Side-chain choices for a minibinder against a Bacteroidota helix-turn-helix protein

A tyrosine sits in a loop of the target, a helix-turn-helix protein from Bacteroidota, offering both a ring to pack against and a hydroxyl for hydrogen bonding. The site around it combines a helix with strands that mix hydrophobic and polar side chains.

The target sequence is: MANKSEEILYREMSEIDYLLILHIKELRIKKGITQLQLSQKMKLADGFVSKVETLSERAKYSIRHLPLLAKVLGVEIKDVIPSKSATYDLVVLTLRKTNKINNDGSISVKKVVEVINIEPANQLES

The starting binder, 81 residues long, is: MTLDEFVEEGEELVKKAPEKHQKYYSSLLNNIKAHGLKGYAELYEHIAENNLKFLGREKEKDPAAERFLELVIKYLKEKRQ

Co-folded model of the target and the binder:
Amino acid sequence: MANKSEEILYREMSEIDYLLILHIKELRIKKGITQLQLSQKMKLADGFVSKVETLSERAKYSIRHLPLLAKVLGVEIKDVIPSKSATYDLVVLTLRKTNKINNDGSISVKKVVEVINIEPANQLES
Amino acid sequence: MTLDEFVEEGEELVKKAPEKHQKYYSSLLNNIKAHGLKGYAELYEHIAENNLKFLGREKEKDPAAERFLELVIKYLKEKRQ
């Protein structure tokens, strides 16, 4: 039986990459498509979308993925682009990683990750 | 609600949260103060909404943190208009 734990992680990434990941996740969910289904429809590794959306991993979408996302999600390329413009170049995400709670209330060995803060990457030096 | 009123009420709620988490909520409050109204409001609102959902799934409840996040969401929705 797994013990409940909490881990705080920090990830530096470009703001536009983060906004893109959020936007595609929301669009995927709105369309009723699972992470696995999206990976398979894009003809990528089964875990690709899951790794991108986890945020504690380094994976992200690249420019070549944008037309694939549009095709698979049934939207125009402009709809794949986040509507919010990036304000900063680089940001630091504060991530809270904890154990998943199973349907029976027990603590899983599996982890879930949540973003609890975002700030410009050079804020610590100012 | 003014920015000053938001910050004052937010600081009081953060003080009531568990000490181990106060750093993160205080940092979020300060980042909203510094950056939220310069086109960043929607992003902070999204972060706060996700955190509130996350806290709602936890067995150990943190009502001060939930009220803080609710305050953040309410304030940012008001200013986004």

All structures and outcomes described here are computed predictions, and none has been checked by experiment.

That tyrosine is the target's Tyr88, and the binder initially meets it with His35, on helix 2, and Tyr40, in the following loop. Binder helices 2 and 3 both lie against the target strand running from Val112 to Pro120. Each mutant carries one or more replacements in the binder and is compared with its parent, the best design so far.

The mutant p.Tyr44Phe comes out behind the starting design in the prediction. Tyr44, on binder helix 3, rests against the target's Ile118 and hydrogen bonds to its backbone. Phenylalanine keeps the ring but lacks the hydroxyl, and the mutant has no reliable modelled placement, which suggests that this bond helps locate the binder.

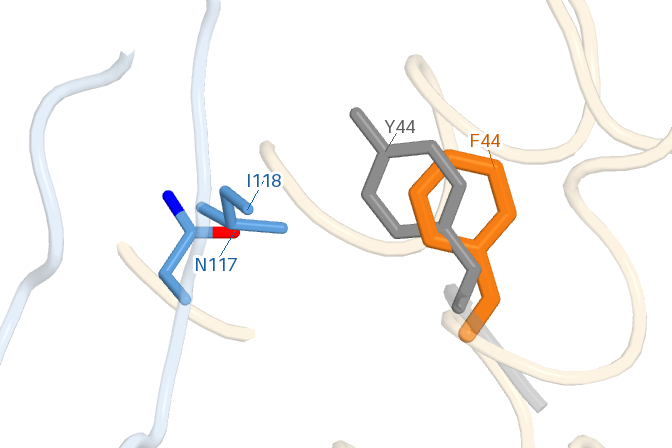
Binder p.Tyr44Phe, with the old side chain gray, the new one orange, and target Asn117 and Ile118 blue. Only one of the repeated predictions is pictured each time, with dashes for its possible hydrogen bonds; a bond that most other predictions lack is treated as absent in the text.

For p.Glu58Arg, the predicted effect is negative. This binder loop glutamate has no persistent partner on the target, yet reversing its charge leaves the docking uncertain. The contacts do not explain the result.

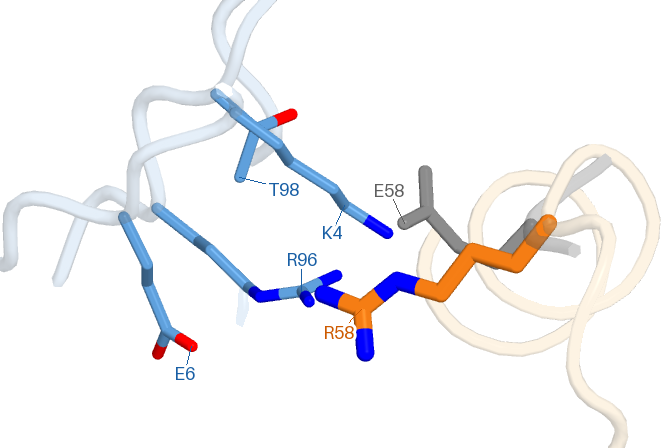
Binder p.Glu58Arg, overlaid on the earlier pose, with target Lys4, Glu6, Arg96 and Thr98.

With p.His35Glu, the design falls behind in the prediction. The histidine hydrogen bonds to target Tyr88 and lies against both that ring and Pro120. The mutant cannot be placed with confidence, perhaps because a flexible, charged side chain makes a poor partner for two rings.

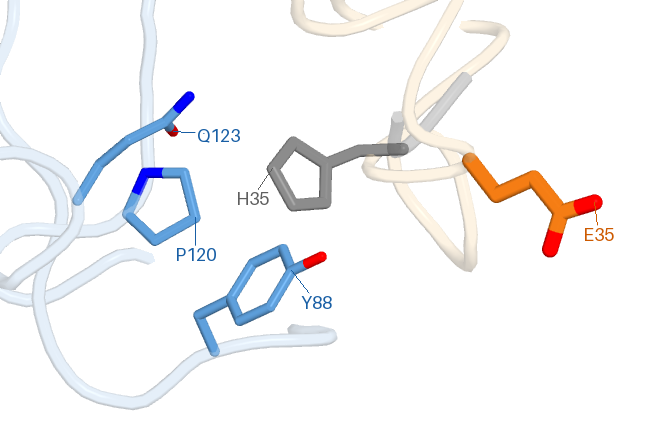
Binder p.His35Glu, overlaid on the earlier pose, with target Tyr88, Pro120 and Gln123.

The replacement p.Ile47Val has a negative predicted effect. From binder helix 3, the isoleucine covers the target strand from Val115 to Ile118. Valine is also branched and hydrophobic but is one carbon smaller. No dependable complex emerges, so the extra reach may matter.

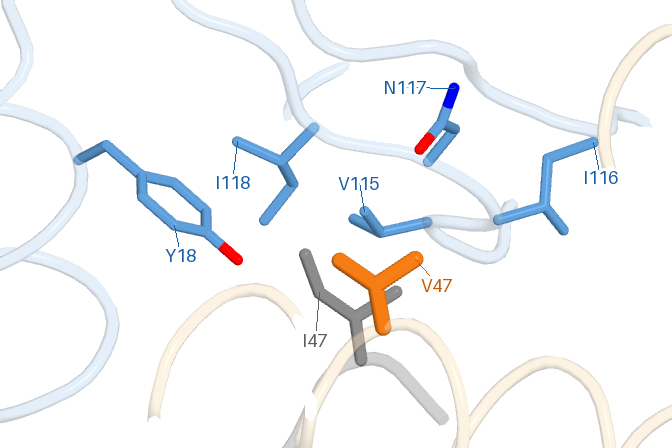
Binder p.Ile47Val beside target Tyr18 and Val115 through Ile118.

Next, p.Tyr24Phe comes out behind in the prediction. Tyr24, on binder helix 2, nestles against target Ile8 and Ile116. Phenylalanine might be expected to do the same, yet its binding mode is unresolved. The hydroxyl appears useful, although the starting contacts do not show why.

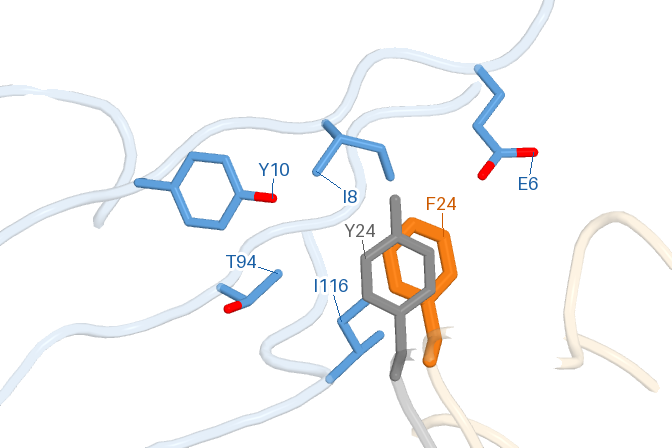
Binder p.Tyr24Phe near target Glu6, Ile8 and Ile116.

The predicted effect of p.Phe54Asp is negative. The phenylalanine, on binder helix 3, lies across target Arg96, Thr98 and Glu114, a reminder that polar residues also offer packing surface. With aspartate the placement is doubtful, plausibly because it covers less area and brings a negative charge toward Glu114.

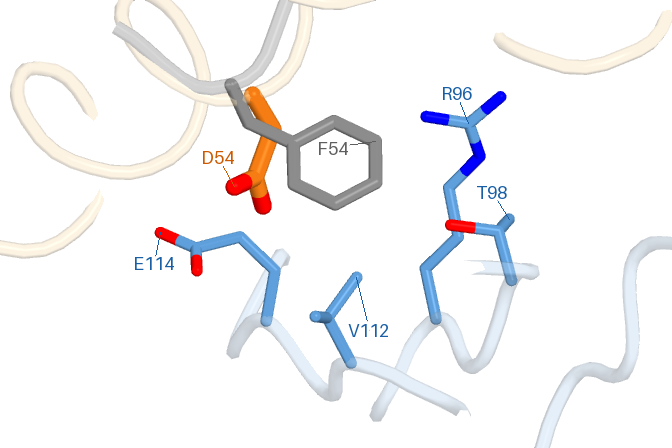
Binder p.Phe54Asp, overlaid on the earlier pose, with target Arg96, Thr98, Val112 and Glu114.

The mutant p.His35Phe comes out far ahead in the prediction and becomes the best design so far. Phenylalanine stays against target Pro120 but gives up histidine's contacts with Tyr88, while binder Phe54 loses touch with target Arg96. Those losses cannot by themselves explain a gain. One inference is that a nonpolar aromatic face suits proline and costs less to withdraw from water than histidine or glutamate.

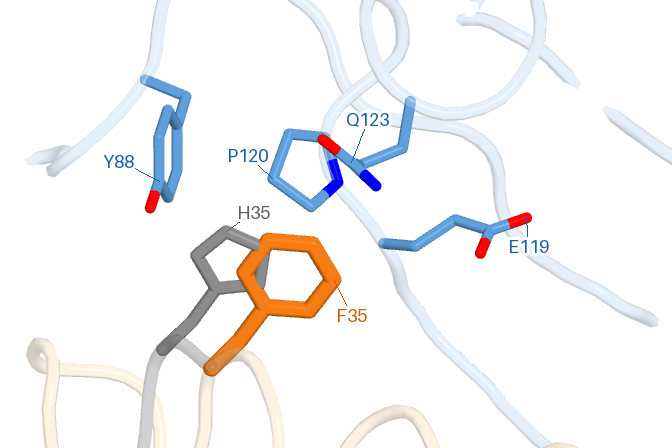
Binder p.His35Phe among target Tyr88, Glu119, Pro120 and Gln123.

On this new background, p.Ser27Glu + p.Leu28Val has a strongly negative predicted effect. Both helix 2 residues originally meet target Asn117, serine through a hydrogen bond and leucine through packing. The mutant finds no convincing fit. Glutamate may crowd the site, and valine favors helices less than leucine does, but their effects cannot be separated.

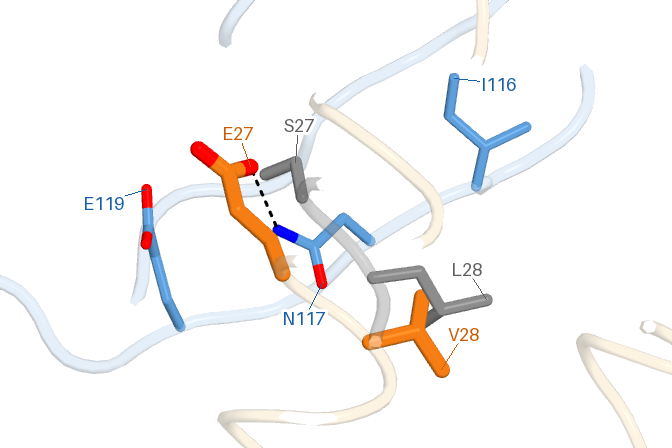
Binder p.Ser27Glu + p.Leu28Val beside target Ile116, Asn117 and Glu119.

The pair p.Tyr24Glu + p.Asn31Glu lands far behind in the prediction. In the parent, binder Tyr24 hydrogen bonds to target Glu6 besides touching Ile8 and Ile116, and binder Asn31, also on helix 2, bonds to target Asn117 and Glu119. Each new carboxylate would face a target glutamate, so repulsion could explain why the docking becomes unreliable.

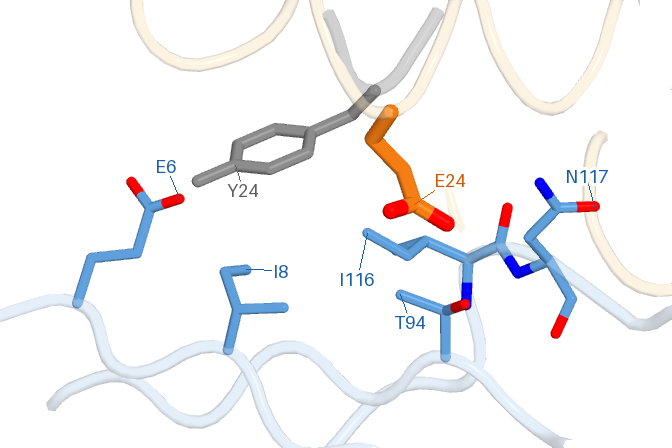
Binder p.Tyr24Glu, overlaid on the earlier pose, with target Glu6, Ile8 and Ile116.

For p.Tyr44Thr, the predicted effect is strongly negative, and the arrangement of the complex is uncertain. Threonine has a hydroxyl but is probably too short to reproduce tyrosine's packing and backbone bond at target Ile118. Together with the phenylalanine mutant, this suggests that the position needs both reach and a polar tip.

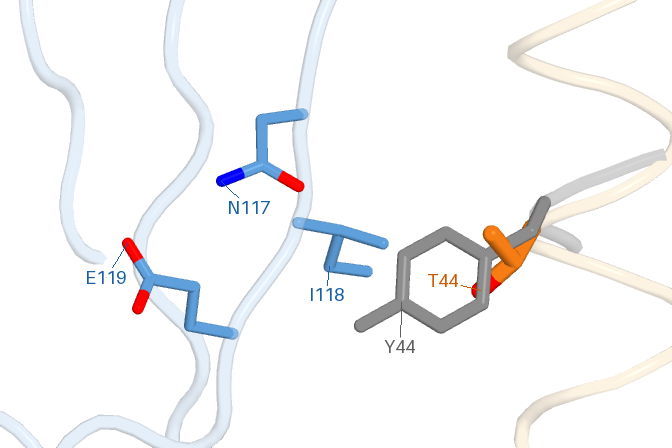
Binder p.Tyr44Thr beside target Asn117, Ile118 and Glu119.

With p.His46Gln + p.Lys59Tyr, the design comes out ahead in the prediction, and both replacements are carried forward. Position 46, on binder helix 3, only grazes target Leu22 before and after. In the binder loop, Lys59 merely brushes target Gly105, whereas tyrosine lies against target Arg96 and Thr98 and hydrogen bonds to Glu6 and Arg96. Elsewhere, binder His21 gains a bond to Arg96, binder Ser27 and Asn31 engage target Asn117 more fully, and binder Tyr24 loses its bond to Glu6. The new tyrosine looks the likelier contributor, but no mutant isolates it.

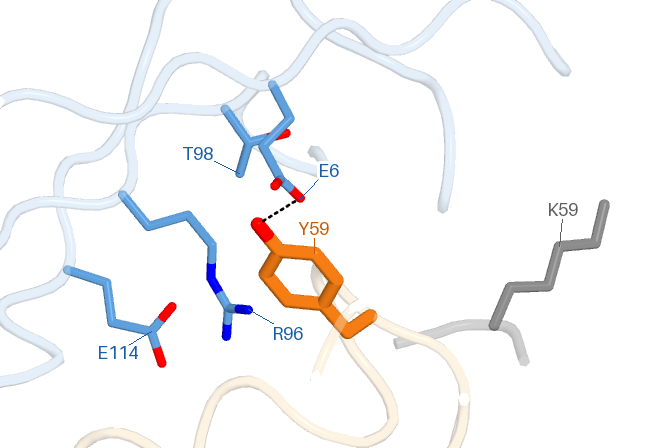
Binder p.Lys59Tyr, with the designs superimposed, near target Glu6, Arg96, Thr98 and Glu114.

The predicted effect of p.Tyr40Trp is positive, making this the best design so far. The loop tyrosine hydrogen bonds to target Glu15 and touches Glu15, Tyr88 and Ile118. Tryptophan preserves all of this and extends to target Val91, Glu119 and Pro120. Its larger ring system seems to fill the space between helix and strand while still supplying a hydrogen bond donor.

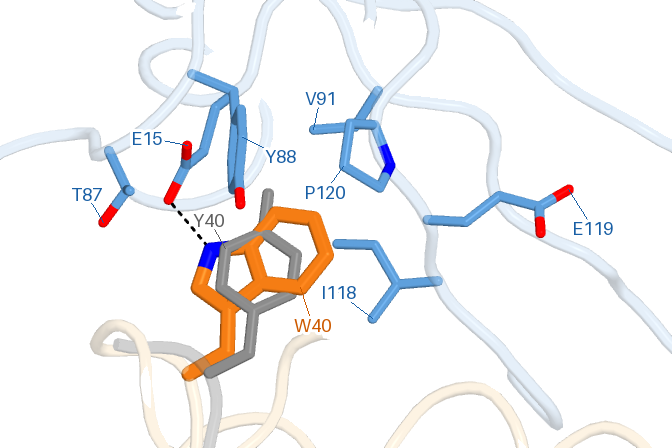
Binder p.Tyr40Trp among target Glu15, Tyr88, Val91, Ile118 and Pro120.

The mutant p.Phe35Leu finishes far behind in the prediction. Leucine still touches target Pro120, but binder Ser27 and Asn31 lose some contact with target Asn117, and binder Tyr59 loses its bond to target Glu6. A new backbone bond appears between binder Lys20 and target Arg96. Hydrophobicity alone seems insufficient here, and the flat ring may help seat the whole helix.

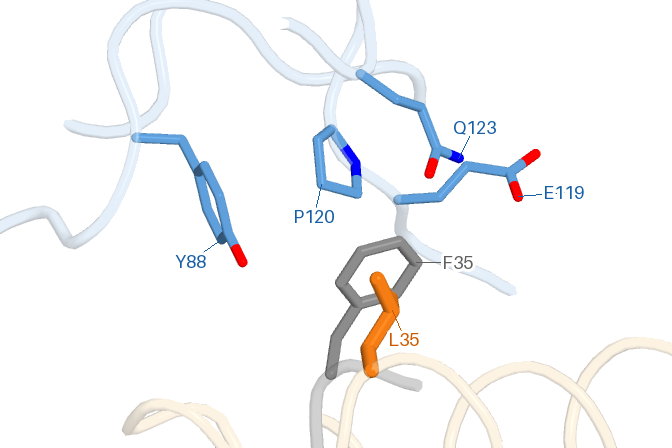
Binder p.Phe35Leu among target Tyr88, Glu119, Pro120 and Gln123.

Combining p.Asn51Met + p.Arg57Leu gives a strongly negative predicted effect. Asn51, on binder helix 3, hydrogen bonds to target Glu114 and the Val115 backbone, whereas methionine only skims Ile116. Arg57, in the binder loop, bonds to target Asn103 and the Ile101 backbone, whereas leucine finds no lasting partner. Some packing appears elsewhere, but binder His21, Ser27 and Asn31 lose contacts. The likely cost is that neither nonpolar side chain can replace the hydrogen bonds, though each one's share is unknown.

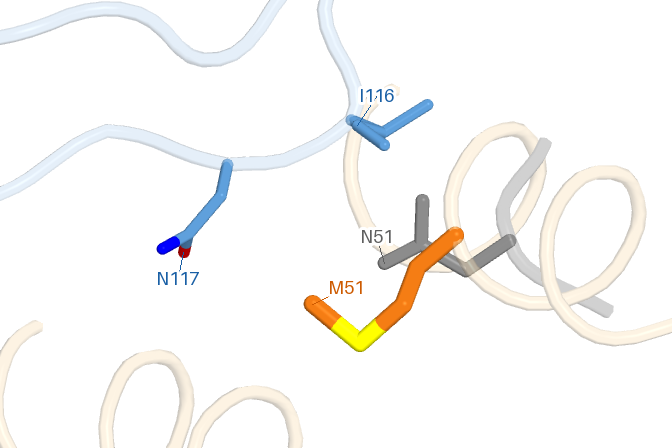
Binder p.Asn51Met, with the designs superimposed, near target Ile116 and Asn117.

The prediction puts p.Tyr24Glu + p.Phe54Glu far behind. In the parent, one binder ring covers target Ile8 and Ile116, and the other covers Val112 and Glu114. With glutamates there is no trustworthy placement, consistent with charged groups being poorly suited to hydrophobic patches beside acidic residues.

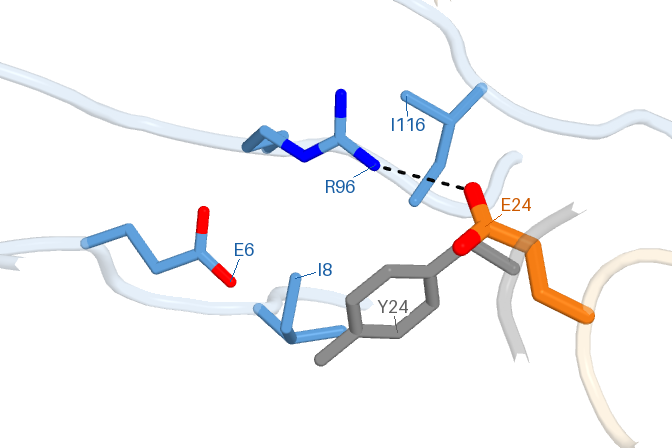
Binder p.Tyr24Glu near target Glu6, Ile8, Arg96 and Ile116.

For p.Gln46Lys + p.Arg57Lys, the predicted effect is roughly neutral, and neither replacement is kept. Binder Lys46 forms a salt bridge with target Glu26, where glutamine hardly reached Leu22. Binder Lys57, however, loses arginine's hydrogen bonds and only brushes target Ile101. A gain may offset a loss, or both changes may matter little.

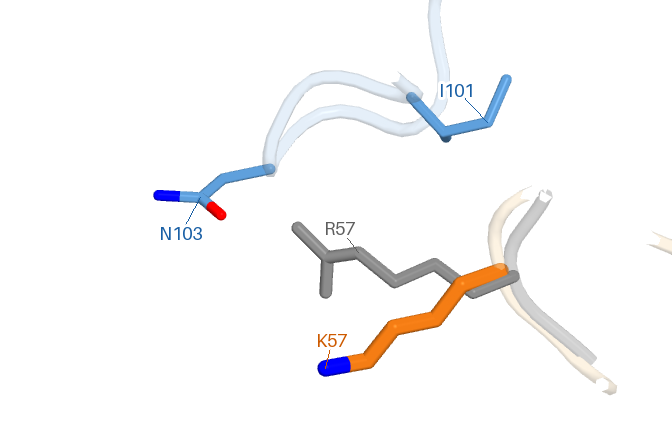
Binder p.Arg57Lys beside target Ile101 and Asn103.

The mutant p.Asn31Gln + p.Ile47Tyr comes out far behind in the prediction. Binder Asn31 bonds to target Asn117 and Glu119, while binder Ile47 fits against the same strand. Both replacements are larger, and the complex is no longer well defined, so either may overfill a closely fitted interface.

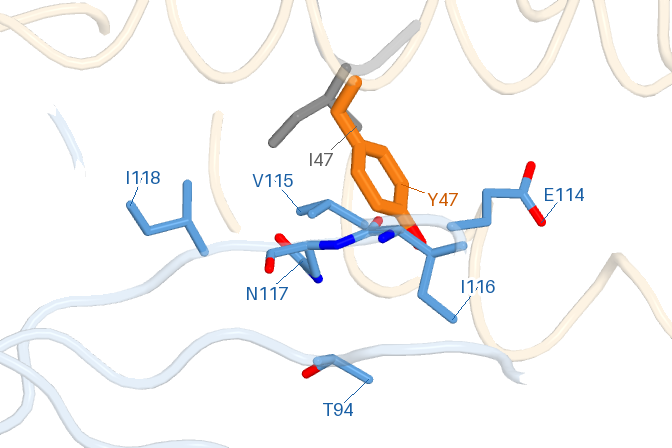
Binder p.Ile47Tyr, overlaid on the earlier pose, with target Thr94 and Glu114 through Ile118.

With p.Trp40Phe + p.Arg57Lys, the predicted effect is strongly negative, and the binder's position is uncertain. Phenylalanine is smaller than tryptophan and cannot donate its hydrogen bond to target Glu15, while lysine may forfeit arginine's bonds to target Ile101 and Asn103. Because binder Lys57 was tolerated earlier, suspicion falls on position 40, although Lys46 could have masked a cost in that mutant.

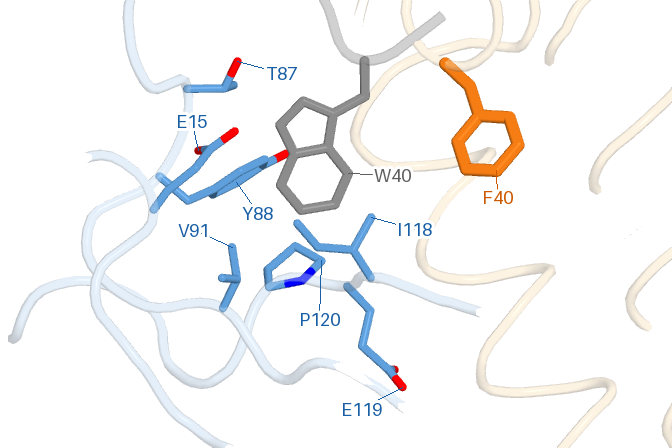
Binder p.Trp40Phe among target Glu15, Tyr88, Val91, Ile118 and Pro120.

The best design overall carries p.His35Phe + p.Tyr40Trp + p.His46Gln + p.Lys59Tyr. It comes out far ahead of the starting design in the prediction, with a confidently modelled interface.

Its sequence is: MTLDEFVEEGEELVKKAPEKHQKYYSSLLNNIKAFGLKGWAELYEQIAENNLKFLGREYEKDPAAERFLELVIKYLKEKRQ

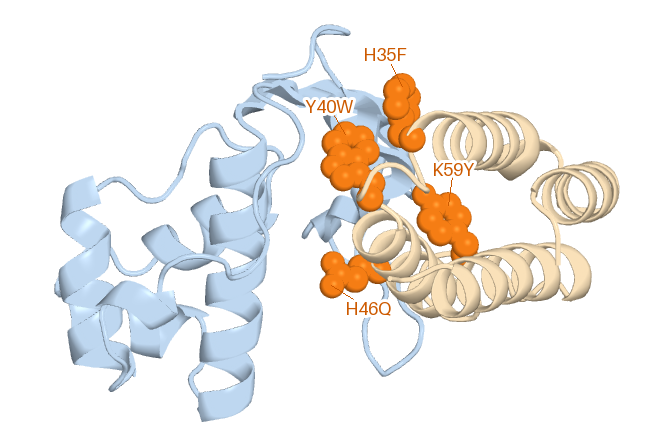
The whole final complex, with the target pale blue, the binder pale orange, and side chains that differ from the start as orange spheres.

Against this target, the predictions favor aromatic side chains arranged around a closely fitted, hydrogen-bonded strand. Near the target's Tyr88 and Pro120, they favor phenylalanine at binder position 35 and tryptophan at 40, where broad packing comes with a donor for target Glu15. Along the strand, they favor the binder's Tyr44 for its backbone bond, Ile47 for its fit, and Tyr24 over target Ile8 and Ile116.

Evidence from paired replacements is less specific. It supports small polar residues at binder positions 27, 31 and 51, a ring at 54, and a tyrosine at 59 that reaches target Glu6 and Arg96. Binder Arg57 supplies hydrogen bonds to a target loop, while position 46 appears more permissive.

The predictions disfavor acidic residues in place of the interface rings, removal of the hydroxyl at binder position 24 or 44, leucine in place of Phe35, and a shorter side chain at 44 or 47. Enlarging positions 31 and 47 together, or making 51 and 57 both nonpolar, also fares poorly. Added nonpolar surface appears most useful around target Pro120, with the hydrogen bonds along the strand left intact.